# Shaping a nanobody against a bacterial kinase

The surface covered by the nanobody was a largely hydrophobic patch, made of a short helix and its flanking loops, on a serine/threonine protein kinase from a Xanthomonadales bacterium. All structures and binding outcomes here were computed by a model, and none was measured experimentally.

Target sequence: MTDLSLPPGITLGERAGEGRRSVVYRGRFQDKTVAVKVYRPEFVEKYLSRYGVNIATFEMERNRAVFETPGLRPYAAAPVTVVGGGQHALAFVQEFIEGLSLVELGRRDGGLPDSVLVAGSDILREADRAGLYDLDLYYRNILVRERDGQWLPVLHDFNLMPQYRFPPNPFLWLAYRIGLRHKSHRDRRCIAQWHAFSRECG

Starting nanobody: EVQLVESGGGLVQPGGSLRLSCAASGYTISSANMGWYRQAPGKGREFVAAILGSGSTYYADSVKGRFTISRDNSKNTVYLQMNSLRAEDTAVYYCAANRSFTDDNVYWGQGTQVTVSS

Folding the sequences together gives this model.
């Protein structure tokens, strides 16, 4: 908080949310609302020590990789910048998504629209083609917005550490190495949960 | 309380054989992933061999054809038969157990020393 020096044109507004790793503020940039994700110092330090990465920079790079993939761009918040220098970055700034959570939409309508479910399959296919995995597709982490009369899912949380790169134990390390677990494993299970959630709502 | 107790290590000449045992208590190994890892002085811990809950076995390239992992469910024990031993096999050998790939709990033994020296 104390060393937060915003880039020109970004102003910090009201708190929009709070999580285990960060506090999210609504902000402004070039007549657009942005989300400013300010990471708690203990998590910045934890990610550096455990994974050798800065969490804000890591999330920015993951968001950019997804957003710059043409087949995935419709389903991602636009990344803007990180705040702070290099390994000391404390905040990540991205497009603020005005809309509902996937859960809110499903509960409101008694299920998820086909446009959202089809998009889930599209995300899996396009991500695999781009070599992008562990995108944190857990249904509670997904927002939705309406475009051209159809609801589409929007990824905005890009801080999940890829398990195939950072395996939590030596047996998972082995499973990925010998091909018993495909890199898309967790993403596929997450998309299956979108379908299960939709049925539960009905 | 889960315990893995390794035994069977020792000093052996190059070309010799040793059989390592890992006896489990407080833990049923019949459907668990069981493995052997080793650590030489000044090096990181490296994979040697595994026998999965399915019964499938896997080996590091450096030991394939020389080492055999097996499991005796009636004795709740995993074995590593090491043949044609080489100086580079010198290490502390650790038994490891994991209920499933999604289980964060990995149990380790205290290790047994294997020294291959003329």

Numbering is sequential along each chain rather than by an antibody scheme, so residues up to 118 below are the binder's and higher ones the target's. Initially, binder residues Asn33, Ala96, Asn98 and Phe101 surrounded the target's Phe171, while the framework covered Pro170, Trp173 and Leu174.

## CDR2 and the helix face

Round 1 tried Leu52Trp + Ala97Leu, where Leu52 had grazed the target's Leu180 and Ala97 its Phe171. Predicted binding was stronger, making this the current lead. Trp52 spread over Leu174, Ile178 and Leu180, while Leu97 stayed marginal. The broad indole probably covered more hydrophobic surface, although neither change was tested alone and binder Tyr37 lost its hydrogen bond to the Pro170 backbone.

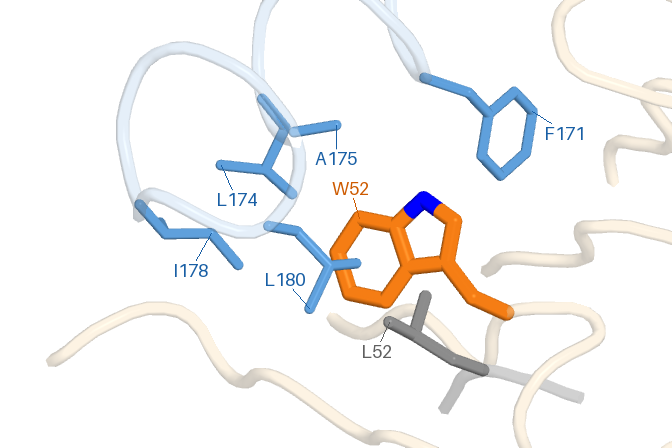
Leu52Trp beside target Leu174, Ile178 and Leu180, with the old side chain gray, the new one orange and target residues blue. The close-ups each come from a single predicted structure, whose polar contacts are dashed; only those that persist from model to model count as bonds in the text.

In round 2, Ala50Ile + Ser56Trp enlarged residues that had only brushed Phe171 and Leu180, respectively. Predicted binding became far weaker. No reliable complex emerged, leaving crowding around Trp52 as only a guess.

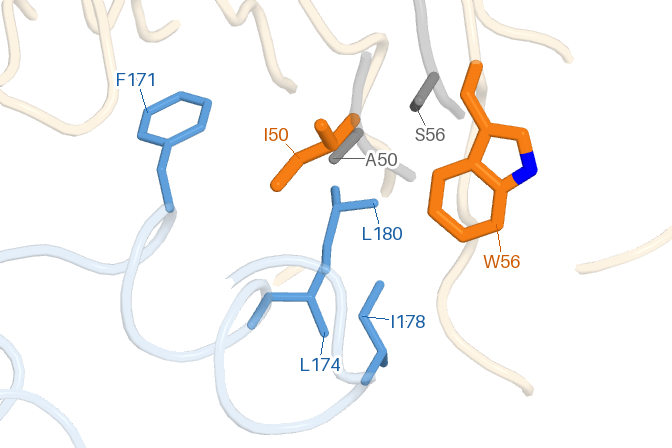
Ala50Ile + Ser56Trp near target Phe171, Leu174, Ile178 and Leu180.

## CDR3 and the flanking residues

Round 3 introduced Thr102Asp + Asp104Trp. Thr102 had no steady partner, and Asp104 lay against the target's Pro168. The pair strengthened predicted binding and joined the current lead. Asp102 formed a salt bridge with Arg189, while Trp104 packed against Pro168 and took over from binder Asp103 a backbone hydrogen bond to Asn169. Pairing opposite charges and laying an aromatic ring on proline could both have helped.

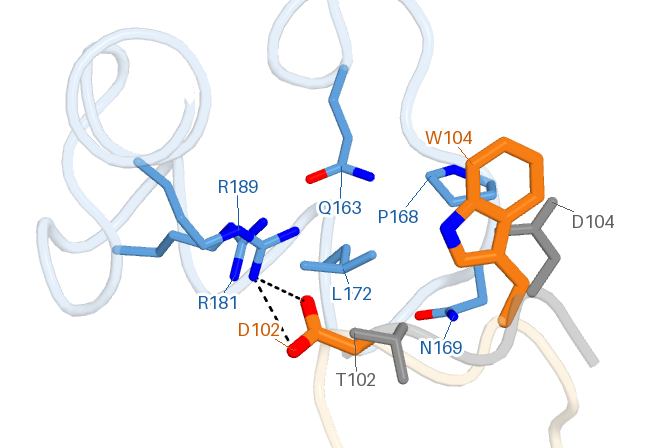
Thr102Asp + Asp104Trp with target Pro168, Asn169, Arg181 and Arg189.

## Around Phe171

Round 4, Asn33Gly + Asn98Gln, replaced asparagines that both rested on the target's Phe171. The result was much weaker predicted binding. The model could not place the binder reliably; shortening one side chain and lengthening the other may have spoiled the ring's cradle.

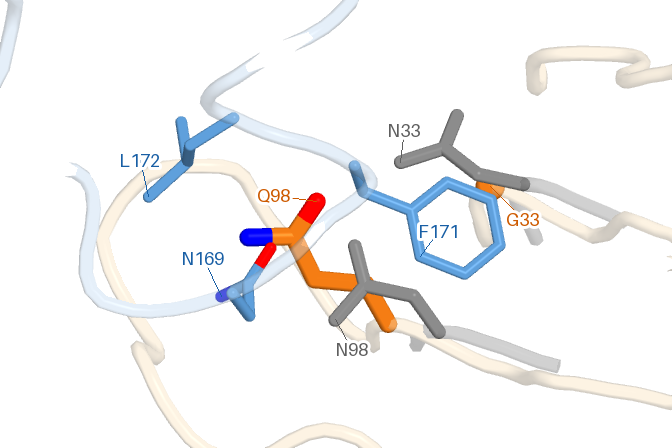
Asn33Gly + Asn98Gln near target Asn169, Phe171 and Leu172.

Leu97Phe + Val106Trp followed in round 5. Leu97 had skimmed Phe171, and Val106 packed against Asn169 and Phe171. Predicted binding weakened sharply. There was no trustworthy structure, but the added rings may have been too bulky for the base of CDR3.

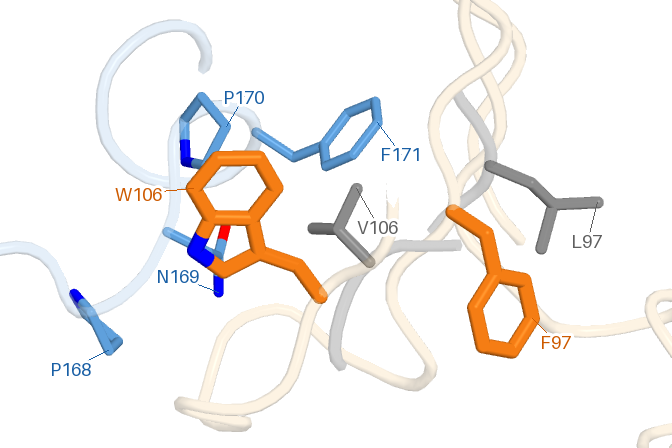
Leu97Phe + Val106Trp near target Asn169, Pro170 and Phe171.

Round 6 combined Asn33Leu + Ser56Thr, at positions lying against Phe171 and just reaching Leu180, respectively. Binding was predicted to be far weaker. Without a dependable complex, the loss from such modest changes went unexplained.

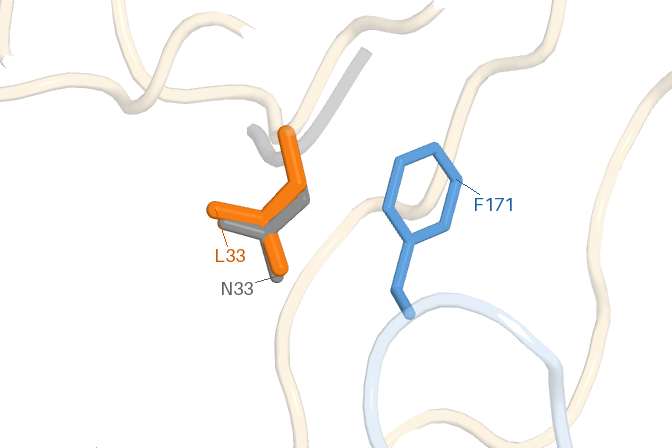
Asn33Leu beside target Phe171.

Round 7 returned to the asparagines against Phe171 with Asn33Leu + Asn98Asp. A large drop in predicted binding followed. The binder again had no settled placement. Burying a charge beside a nonpolar ring could have been costly, though the leucine may have contributed.

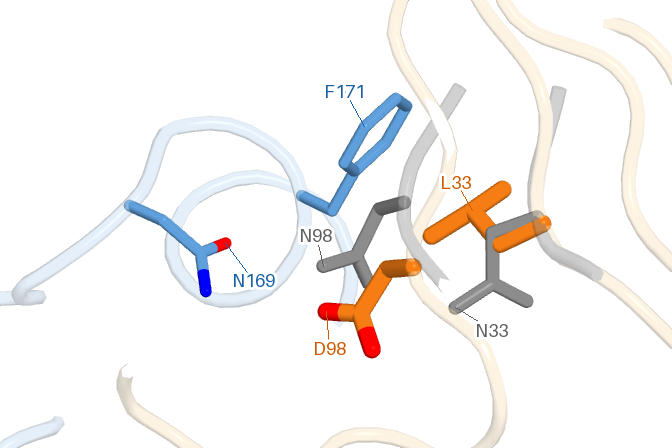
Asn33Leu + Asn98Asp near target Asn169 and Phe171.

In round 8 came Gly35Asn + Phe101Tyr. Gly35 had scarcely met Phe171, whereas Phe101 packed against Leu172, Ala175, Leu180 and Arg181. Predicted binding was much weaker. No credible complex resulted; either new polar group might have been poorly accommodated.

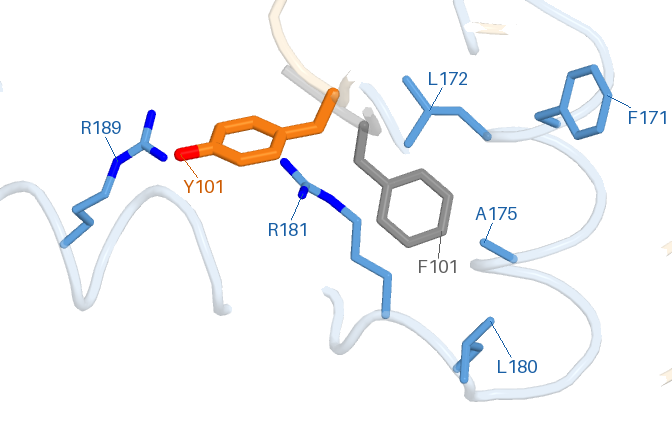
Phe101Tyr, laid onto the earlier design's pose, near target Leu172, Ala175, Leu180 and Arg181.

Round 9 tested Met34Leu + Gly35Tyr in CDR1, both in faint contact with Phe171. The pair greatly weakened predicted binding. The placement was unreliable, perhaps because a rigid ring did not fit there or because replacing Met34 disturbed the nanobody's core.

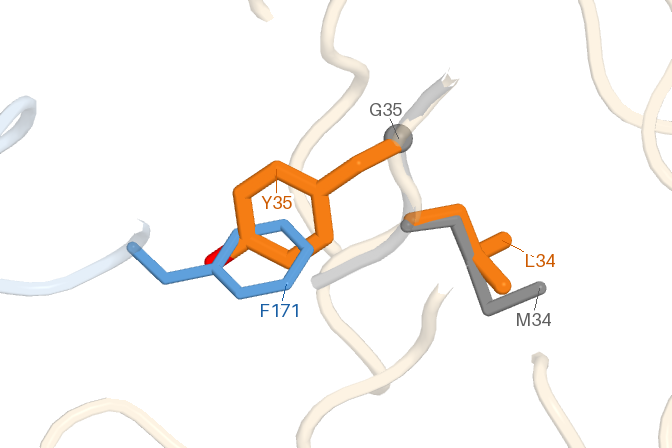
Met34Leu + Gly35Tyr, laid onto the earlier design's pose, beside target Phe171.

## Along the helix and its edges

Round 10 paired Ser56Ala + Phe101Tyr, altering the light touch on Leu180 and the ring against Leu172, Ala175, Leu180 and Arg181. Predicted binding was essentially unchanged, and the current lead stayed. Ala56 packed on Leu180, and Tyr101 gained a backbone hydrogen bond to Asn169, but Trp104's equivalent bond and Asp102's salt bridge disappeared. Gains and losses may have cancelled. Tyrosine's tolerance here cast suspicion on Asn35 in round 8.

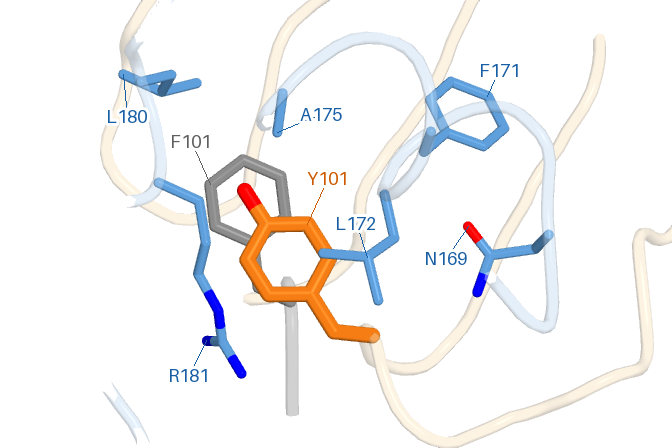
Phe101Tyr with target Asn169, Leu172, Ala175 and Arg181.

Round 11 made Ser56Lys + Asp102Pro, replacing the serine near Leu180 and the aspartate paired with Arg189. Far weaker binding was predicted. No convincing complex formed. Proline cannot make a salt bridge and restricts the backbone, while lysine may have been ill suited to its hydrophobic surroundings.

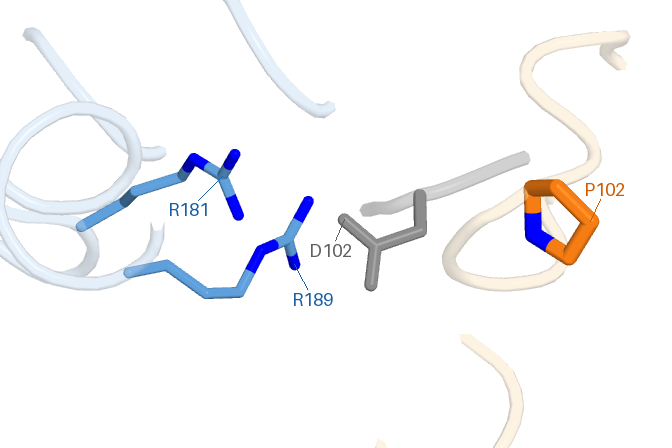
Asp102Pro, laid onto the earlier design's pose, near target Arg181 and Arg189.

For round 12, the changes were Asn33Leu + Val106Asn. Both old residues contacted Phe171, and Val106 also met Asn169. Predicted binding weakened. Leu33 still packed on Phe171, but Asn106 kept only Asn169. Backbone hydrogen bonds to Asn169 shifted from Trp104 to binder Ser100 and Phe101, and the Arg189 salt bridge vanished. Losing valine's nonpolar contact may have rearranged CDR3.

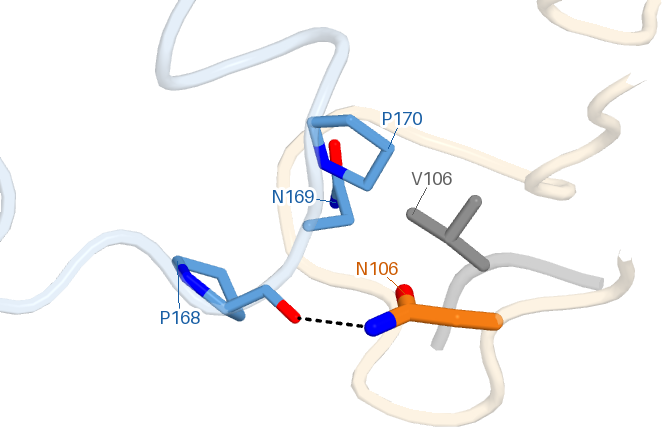
Val106Asn near target Pro168, Asn169 and Pro170, with the old binder laid onto the new pose.

Round 13 brought Tyr58Trp + Phe101Ala. Tyr58 had covered Leu174 and Ile178, and Phe101 its patch around Ala175. Binding came out weaker in the prediction. Trp58 kept the same partners, but Ala101 only grazed Leu172 and Arg181, suggesting that a methyl group left too much space unfilled.

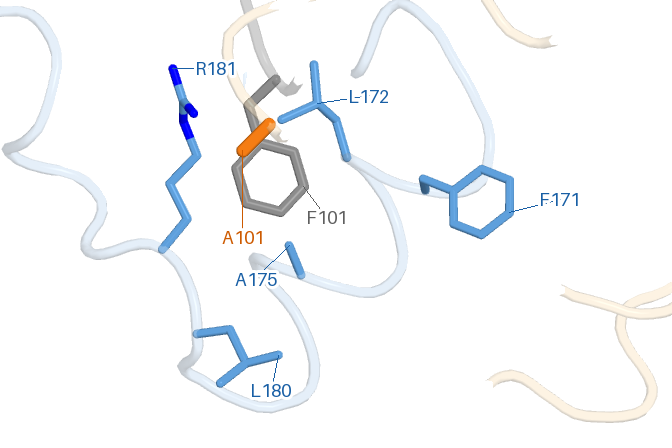
Phe101Ala near target Leu172, Ala175, Leu180 and Arg181.

Round 14 revisited those same contacts with Tyr58Phe + Phe101Ile. Predicted binding held about level, so neither change was kept. Phe58 lost Leu174, while Ile101 exchanged Leu180 for Phe171. Asp102 also reached Arg181, and binder Trp108 packed on Pro170. Position 101 apparently did not require an aromatic ring.

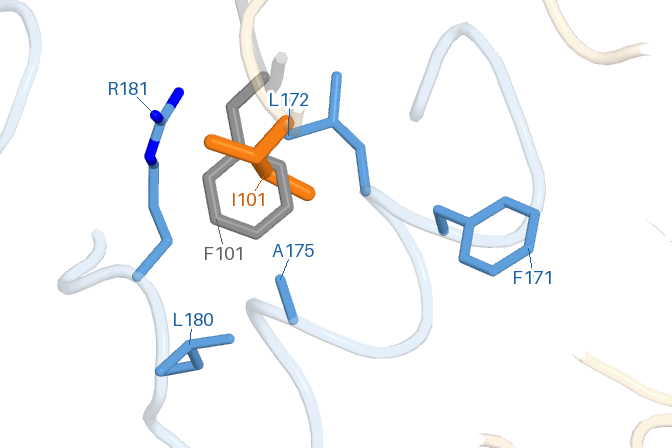
Phe101Ile with target Phe171, Leu172, Ala175 and Arg181.

In round 15, Gly35Met + Phe101Leu replaced the glycine at the fringe of Phe171 and the phenylalanine over Ala175. With stronger predicted binding, this became the current lead. Met35 packed against Pro170, Phe171 and Leu174. Leu101 had the same partners as Ile101, and the Asp102 and Trp108 gains recurred. That resemblance to round 14 suggested, without isolating it, a benefit from Met35, whose flexible nonpolar chain might fit where asparagine and tyrosine had not.

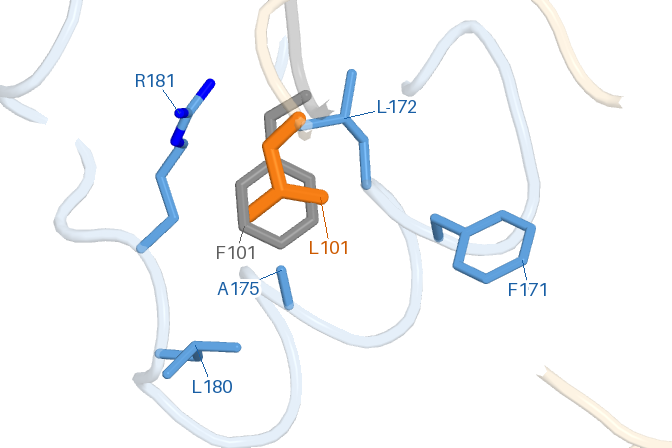
Phe101Leu with target Phe171, Leu172, Ala175 and Arg181.

Round 16 tried Tyr58Phe + Leu101Tyr. Tyr58 lay on Leu174 and Ile178, and Leu101 on Phe171, Leu172, Ala175 and Arg181. Predicted binding was far weaker. Phe58 kept its partners, but Tyr101 lost Phe171, and the Arg189 salt bridge, Trp104's hydrogen bond and Trp52's contact with Ala175 disappeared. Each new residue had been tolerated in another pairing, so tyrosine may have fitted less well with Met35 present.

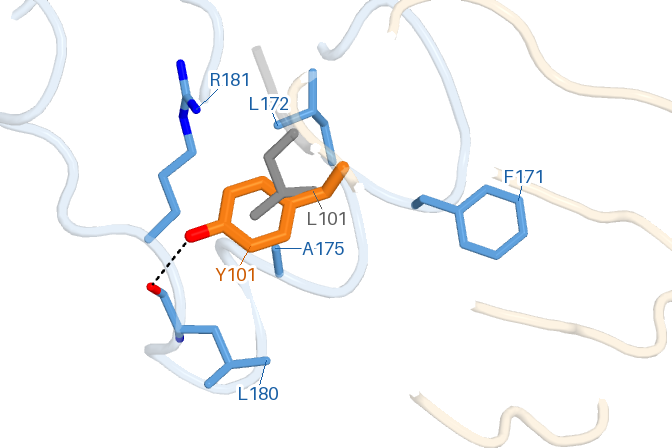
Leu101Tyr near target Phe171, Leu172, Ala175 and Arg181.

## The whole interface

The best design came from round 15 and carried Gly35Met + Leu52Trp + Ala97Leu + Phe101Leu + Thr102Asp + Asp104Trp. Its predicted binding was far stronger than the starting nanobody's, though the modelled interface was only moderately confident.

Final nanobody: EVQLVESGGGLVQPGGSLRLSCAASGYTISSANMMWYRQAPGKGREFVAAIWGSGSTYYADSVKGRFTISRDNSKNTVYLQMNSLRAEDTAVYYCALNRSLDDWNVYWGQGTQVTVSS

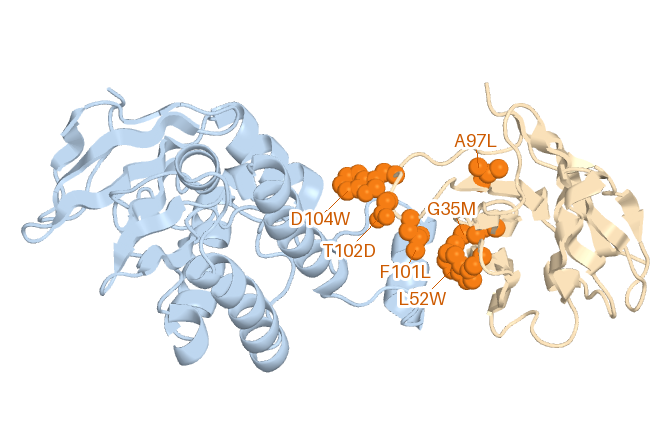
The final complex, with the target pale blue, the binder pale orange and side chains differing from the start shown as orange spheres.

The predictions favored close nonpolar packing around the target's Pro170, Phe171 and Leu174, supplied by flexible Met35, compact Val106 and a medium-sized aliphatic residue at binder position 101. They favored aromatics at 52 and 58 along the helix, and Trp104 against Pro168. At the polar edge, they favored acidic Asp102, which bridged Arg181 and Arg189 and hydrogen-bonded to His185.

Because changes came in pairs, the cautions remain tentative. The predictions favored keeping Asn33 and Asn98 and leaving position 56 as serine or alanine. They disfavored asparagine or tyrosine at 35, extra rings at 97 and 106, proline at 102, and either alanine at 101 or tyrosine there alongside Met35.